User: The target is a Streptomyces 4'-phosphopantetheinyl transferase, an enzyme that activates carrier proteins. The site spans helices, strands and loops, mixing charged and hydrophobic patches. The binder is a nanobody, numbered sequentially.

Target: MKSAAAANEFITCRAAVRRILSEFLQVPTGSITIGRNPCPKCHSRQHGPPAIHRPATDRWISISHTTGLGLLAVSPFPVGVDVEAVRQVRTDELADTTTTPAERHALLAQPPGTARSTAFLRCWTRKEAVLKATGVGIGSDLNQLETRFWAPGPAHITTNATGTPTTWRVDTLPLPHPWIAALALPHHTPHAVTLQHH

Starting nanobody: QVQLQESGGGLVQAGGSLRLSCAGSGRTSSLSEMAWFRQAPGKEREFVSSIRFILRTIVYRDSVKGRFTIARDNAANAVYLQMNSLKPEDTAVYYCAARERAFDFAYWGQGTQVTVSS

A model of the two together, with the target as the first chain:
Amino acid sequence: MKSAAAANEFITCRAAVRRILSEFLQVPTGSITIGRNPCPKCHSRQHGPPAIHRPATDRWISISHTTGLGLLAVSPFPVGVDVEAVRQVRTDELADTTTTPAERHALLAQPPGTARSTAFLRCWTRKEAVLKATGVGIGSDLNQLETRFWAPGPAHITTNATGTPTTWRVDTLPLPHPWIAALALPHHTPHAVTLQHH
Amino acid sequence: QVQLQESGGGLVQAGGSLRLSCAGSGRTSSLSEMAWFRQAPGKEREFVSSIRFILRTIVYRDSVKGRFTIARDNAANAVYLQMNSLKPEDTAVYYCAARERAFDFAYWGQGTQVTVSS
């Protein structure tokens, strides 16, 4: 389960997160404390994924923002979300370290320029969503995470960041231009996703 | 752990310039983005500028675009904010912040005061 928040600036997005959580949790905004969960790998509370500390809840969150838009995912399962605004990126400089051979082939099938940059951002957001869902911020070789960004439907990516293999389902969210976003959840979770604009 | 230390703040006349520095130490190789935020007395902390390392994306708050420039020194694990054409409304404590790829901003410096006199 997921909800999204639209925002024009970083500042607006952060304020909206508290307002949206207030409505979702049915508590005043002032009673909400957002902090970090312990890192799943090192157990430190100093650098773990974001979490709702107050009120007590069984919900996981993930937050991402870019120019003109912020996203907040709220889920009963570990979750990751990432969003980018379409722009020119230097795909020729980034592809070797960030894409699998299949992804690189799919990128080169796109005309240079905006189309290739857009394809790269679809690939990128899927990888970032999975990494966020793991909660450990692994510096894994991005060129070994196969996102299948060119194909319809979700991809399944297995990570071993916590010592136990976990398979994630990642899919691109249906957002209007110029935004590209992806959502990652454990692969065995229900496929229901609800998008809400705020 | 990552530690961030700002420097370069001070008092300057309107129209003047300052260059802020943020040095990172500790486990800095995992960082993916560094940013500058600022907070004026009685106001909420607000975003100023950021630089993402891998995508090489730079973002500015609208009110500082064209006057402020963010830059990264990979070798020094440092980020700089060149502030030109300063205005009294730029007066604030400026904070450096950093995040790792999968996390939100979790590392913050203690801040450096910038005061722009009219």

Model: All structures and binding changes here are computed, and none is confirmed by measurement. Each mutant is compared with the incumbent, the best design so far.

User: Might the I54F mutant, edited in CDR2, be expected to bind more poorly?

Model: No; predicted binding is similar. Ile54 rests against the target's Trp124, and Phe keeps that contact while reaching Leu94. The ring seems tolerated without adding much, so Ile stays.

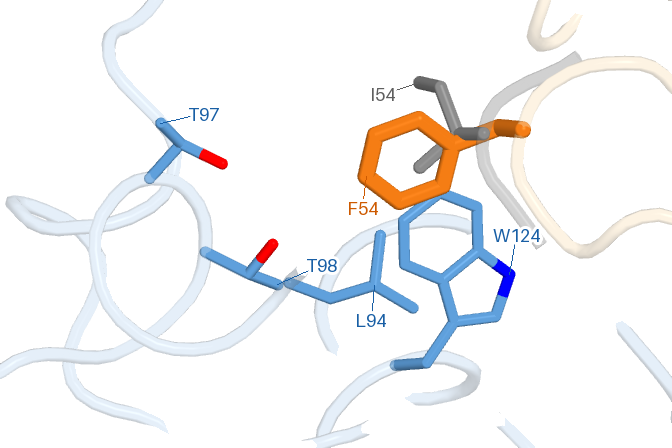
I54F near target Leu94 and Trp124, with the old side chain gray, the new one orange and target residues blue. Each close-up shows one of several predicted models, with close polar atoms joined by dashes; the discussion ignores those that don't recur across predictions.

User: Is Y107H, in CDR3, predicted to bind weaker or stronger?

Model: Probably neither; roughly equal. Tyr107 lies against the target's His47, whereas His only grazes Gln46. The pose shifts and the binder's Glu100 loses its hydrogen bond to His47, apparently at little cost. Tyr stays.

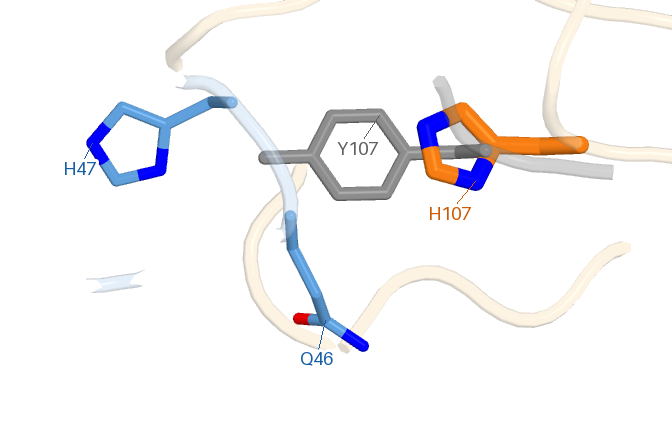
Y107H beside target Gln46 and His47.

User: Hypothetically, would A102K make predicted binding worse or better?

Model: Worse, by prediction. Ala102, in CDR3, sits against the target's Lys132, and the mutant has no reliable pose. A long side chain may not fit, and like charges could add to the trouble. Ala stays.

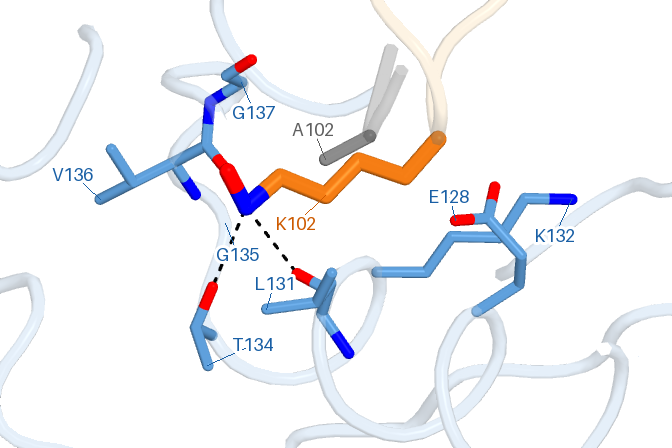
A102K near target Glu128, Leu131 and Lys132.

User: I'm planning to introduce V59L. What is expected to happen to binding?

Model: Predicted binding increases. Val59, in CDR2, makes no consistent target contact, while the longer Leu brushes the target's Thr66, Thr67 and Arg87. Extra reach plausibly helps, and this mutant becomes the incumbent.

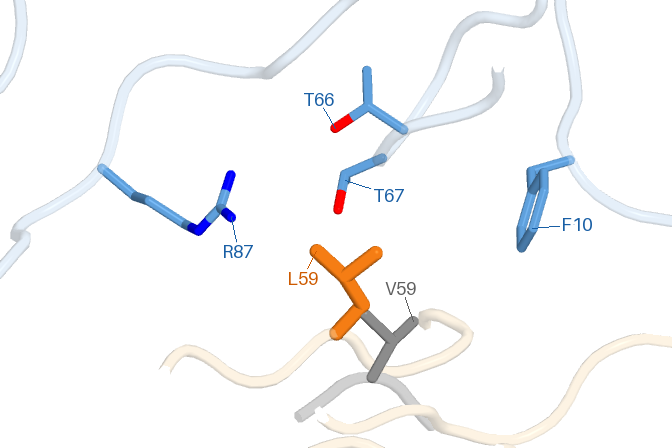
V59L near target Thr66, Thr67 and Arg87.

User: Would R52H+I54Y+L55W be expected to raise or lower binding?

Model: Lower it sharply, most likely. In the incumbent's CDR2, Arg52 forms a salt bridge with the target's Glu84 and a hydrogen bond to the His65 backbone. Ile54 meets the target's Trp124, and Leu55 meets Phe120 and Trp124. The mutant has no dependable pose. Lost charge pairing or crowding could be responsible, but no single edit can be blamed. None is kept.

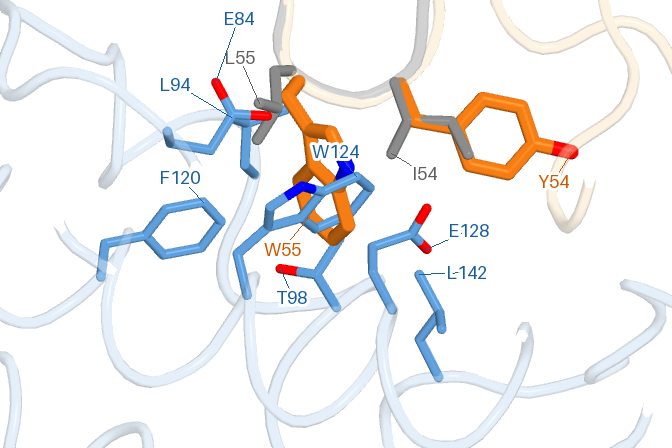
I54Y and L55W near target Phe120 and Trp124, with the mutant laid onto the earlier pose.

User: Might L59F be expected to bind more poorly?

Model: No; it is predicted to bind better. Where Leu only brushes the surface, Phe settles against the target's Thr66 and Thr67, perhaps because its broad ring covers them better. Elsewhere, the binder's Ala106 meets the target's Arg36, and the binder's Arg52 and Arg99 no longer sit close to like charges. This is the new incumbent.

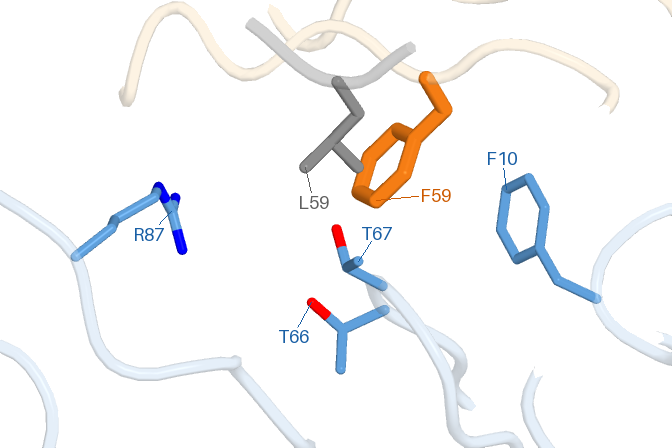
L59F near target Thr66 and Thr67.

User: Would D104H be expected to bind weaker or stronger?

Model: Much weaker, most likely. Asp104, in CDR3, forms a salt bridge with the target's Arg14, which His trades for contact with Pro50. The pose shifts, separating the binder's Phe47 from target Phe10 and its Ala106 from target Arg36. In this setting the new contact apparently cannot repay those losses, so Asp stays.

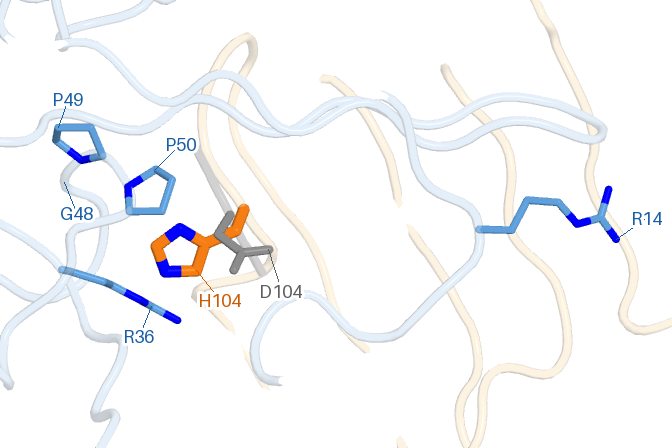
D104H near target Arg14, Arg36 and Pro50.

User: Would L55F make modelled binding worse or better?

Model: Far worse, in the prediction. Leu55 nestles against the target's Phe120 and Trp124, and with Phe no convincing pose emerges. Both are hydrophobic, so the patch is probably selective about shape. Leu stays.

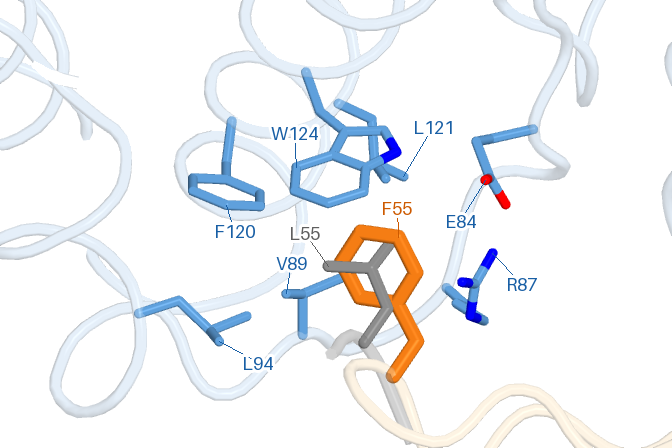
L55F near target Phe120 and Trp124.

User: What happens to computed binding with R52S?

Model: Predicted binding falls steeply. Arg52 hydrogen-bonds to the target's His65 and pairs with Glu84, and the mutant cannot be placed with confidence. Short, neutral Ser presumably cannot replace links that this pose relies on. Arg stays.

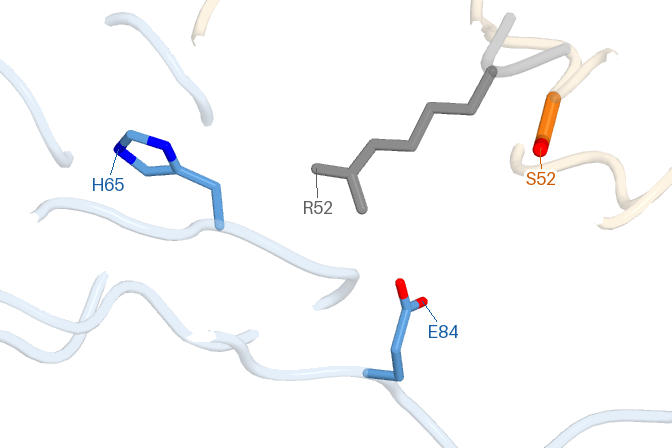
R52S near target His65 and Glu84.

User: Is A102E predicted to raise or lower binding?

Model: Lower it, most likely. Glu keeps Ala's contact with the target's Lys132 and adds Pro50, but forms no salt bridge. The pose shifts, and the binder's Arg52, Phe59 and Arg101 lose contacts. Since both charges fare worse, size is the likelier problem. Ala stays.

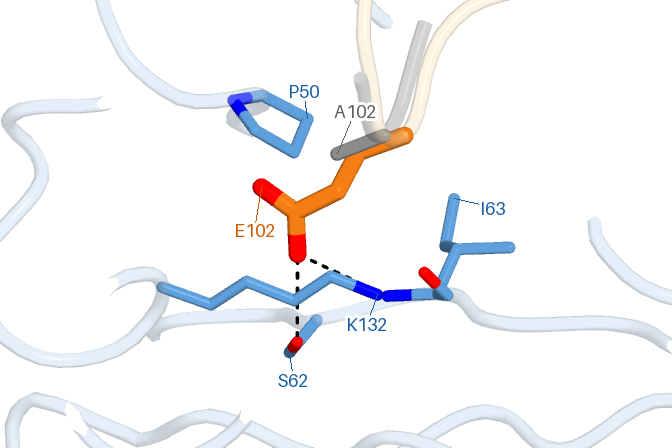
A102E near target Pro50 and Lys132, with the old binder laid onto the new pose.

User: Might R101S be expected to bind more poorly?

Model: Yes, poorer binding is expected. Arg101, in CDR3, forms a salt bridge with the target's Glu128 and leans on Leu142. Ser merely skims Gly137, and the pose moves. Both reach and charge may be missed, so Arg stays.

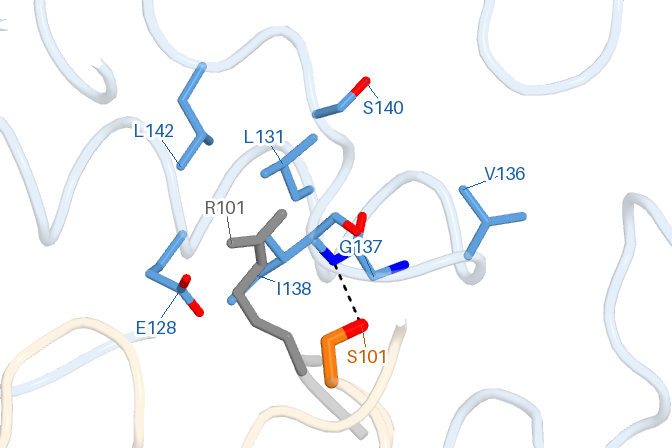
R101S near target Glu128, Gly137 and Leu142.

User: Is F103I predicted to bind weaker or stronger?

Model: Weaker, most likely. Phe103, in CDR3, spans two target loops, touching His47, Gly48 and Pro49 on one and Gly135 and Val136 on the other. Ile keeps His47 and Val136 and adds Gly137 but loses the rest, and the binder's Glu100 lets go of His47. A flat ring seems to suit these glycine-containing loops better. Phe stays.

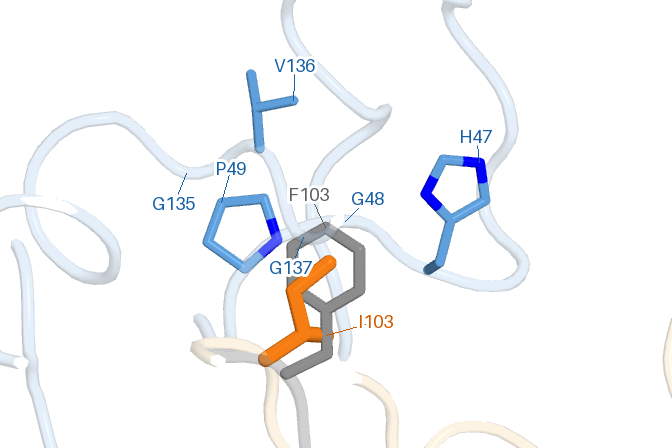
F103I among target His47, Pro49, Val136 and Gly137.

User: Would R101M make predicted binding worse or better?

Model: Worse, as modelled. Met keeps Arg's contacts with the target's Glu128 and Leu142 and adds Trp124 and Leu131, but cannot form the salt bridge. Together with Ser, this suggests that charge matters here and hydrophobic contact cannot replace it. Arg stays.

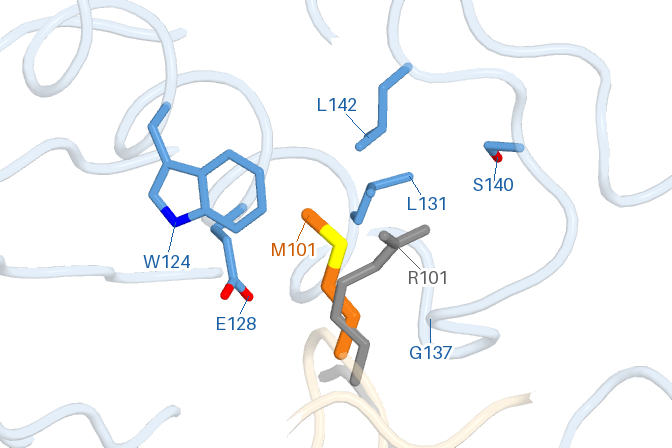
R101M near target Trp124, Glu128, Leu131 and Leu142.

User: What is expected to happen to binding if I introduce I54L?

Model: Predicted binding decreases. Leu keeps the target's Trp124 and adds Leu94, just as Phe does at no cost, so those contacts don't explain the drop. Elsewhere, the binder's Arg101 leaves target Leu142 and its Asp62 nears the like-charged target Glu9, which may contribute. Ile stays.

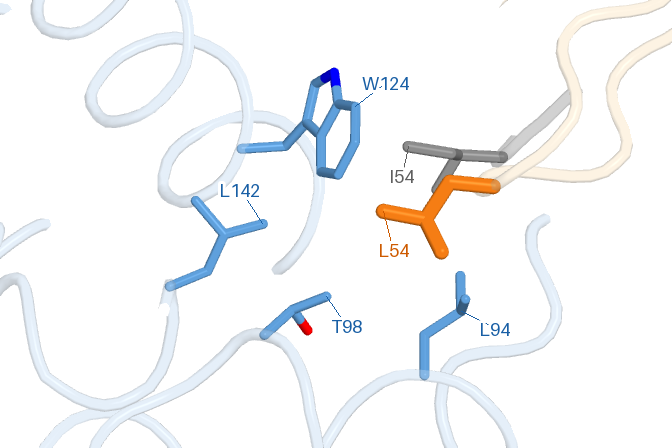
I54L near target Leu94, Trp124 and Leu142.

User: Would Y107F be expected to raise or lower binding?

Model: Neither; predicted binding is about the same. In this incumbent Tyr107 only grazes the target's Gln46 and His47, and Phe does the same. The hydroxyl seems dispensable in this pose, but removing it gains nothing, so Tyr stays.

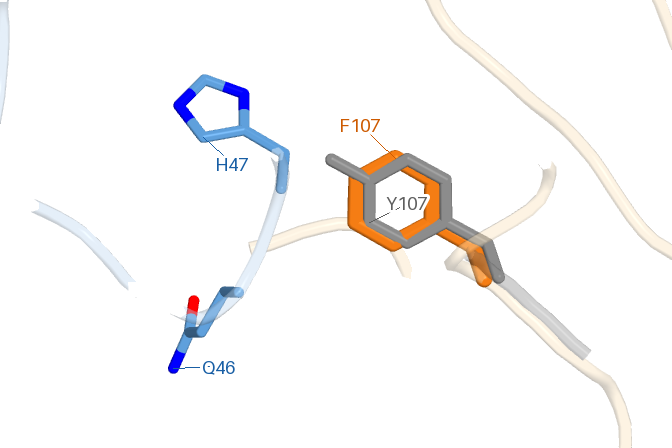
Y107F beside target Gln46 and His47.

User: Might R52N+F59L+D104H be expected to bind more poorly?

Model: No; it is predicted to bind far better, and it becomes the incumbent. The pose shifts. Asn52 gives up Arg's links to the target's His65 and Glu84 and has no lasting contact. Leu59 meets the target's Thr67, Ala85 and Arg87, where Phe covers Thr66 and Thr67. His104 exchanges Asp's salt bridge to target Arg14 for contact with Arg36, Pro50 and Ile63. In the framework, Phe37 gains target His65 and Glu44 gains target Ala15.

D104H alone is strongly unfavorable, as is R52S, and Leu59 trails Phe in the earlier comparison. The edits therefore probably work together to allow a different seating, and none earns the credit alone.

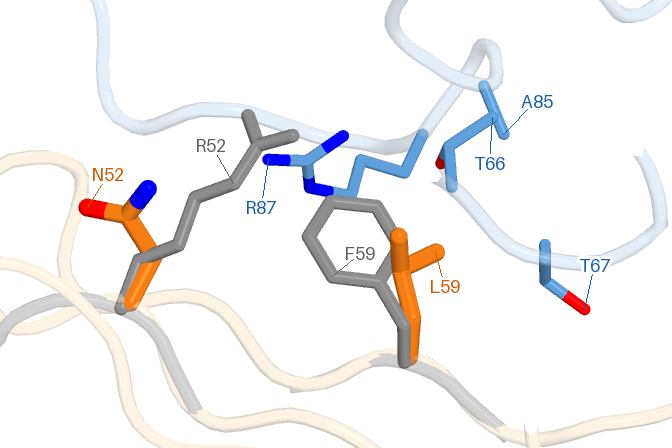
R52N and F59L with target Thr66, Thr67, Ala85 and Arg87, the old binder laid onto the new pose.

User: Would L55S be expected to bind weaker or stronger?

Model: Much weaker, most likely. Leu55 still rests against the target's Phe120 and Trp124, and Ser leaves no trustworthy pose. With both small, polar Ser and bulky Phe faring badly, the patch appears to need a medium-sized hydrophobe. Leu stays.

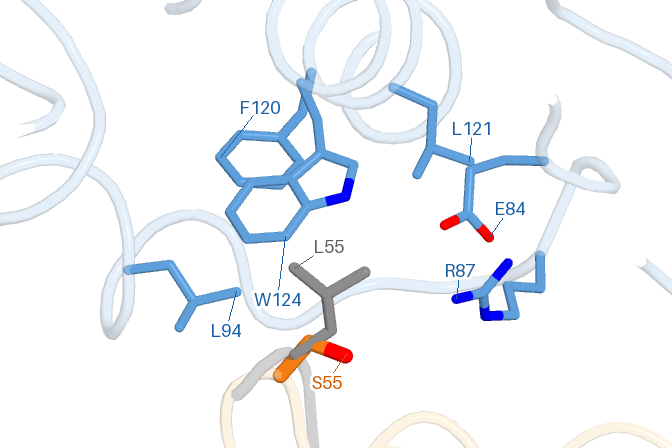
L55S near target Phe120 and Trp124, with the mutant laid onto the earlier pose.

User: Would H104G make computed binding worse or better?

Model: Far worse, by prediction. His104 fits against the target's Arg36, Pro50 and Ile63, while Gly only skims Ile63 and Lys132. The binder also loses hydrogen bonds from Glu44 to target Ala16 and from Ala102 to target Glu128. The ring probably helps hold the new seating, and Gly may also loosen the loop. His stays.

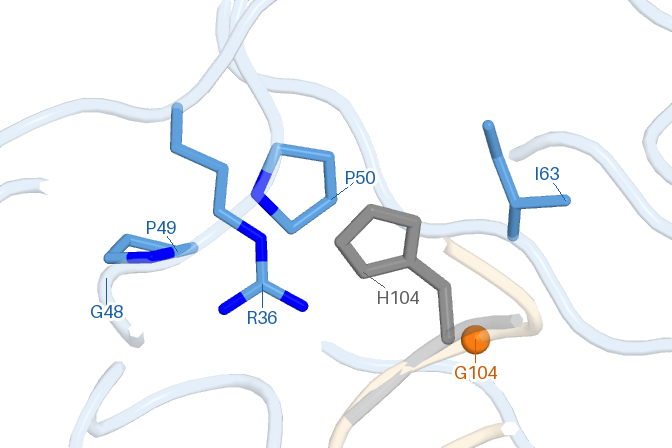
H104G near target Arg36, Pro50 and Ile63.

User: Which design is best overall?

Model: The one carrying R52N+V59L+D104H relative to the start. It is predicted to bind far better than the starting nanobody, with a confidently modelled interface.

Its sequence: QVQLQESGGGLVQAGGSLRLSCAGSGRTSSLSEMAWFRQAPGKEREFVSSINFILRTILYRDSVKGRFTIARDNAANAVYLQMNSLKPEDTAVYYCAARERAFHFAYWGQGTQVTVSS

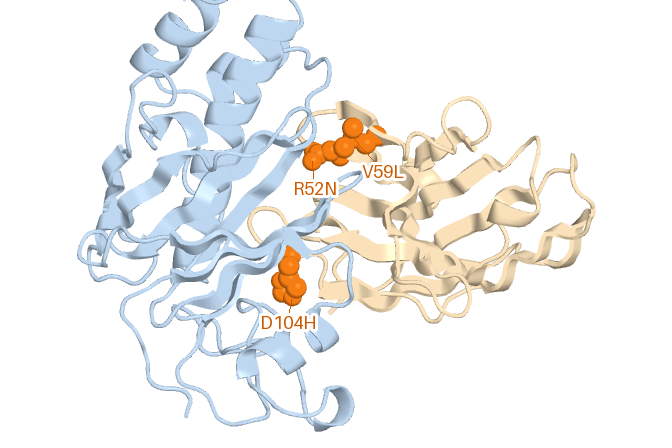
The whole final complex, with the target pale blue, the binder pale orange and side chains that differ from the start as orange spheres.

User: What does this target want from a binder?

Model: In CDR2, the predictions favor Leu55 against the target's Phe120 and Trp124, with Ile or Phe at 54. Position 59 needs a hydrophobe long enough to reach target Thr67. In CDR3, they favor a small residue at 102 and an aromatic ring at 103, spanning the target loops around His47 and Val136. Arg is preferred at 101, although in the final pose it contacts target Leu142 and the binder's Arg99 pairs with Glu128. Position 107 is comparatively tolerant.

Positions 52 and 104 are best chosen together. The earlier pose favors Arg52 and Asp104 with their salt bridges, while the best design combines Asn52 and His104 with Leu59. There the binder's Glu44, Arg56 and Glu100 also pair with the target's Arg19, Glu93 and Arg36 respectively, though no mutant tests them.

The predictions argue against bulky or small polar residues at 55, Leu at 54, neutral replacements at 101, long charged side chains at 102, Ile at 103 and Gly at 104. They also caution against discarding an edit for good because it fares poorly alone.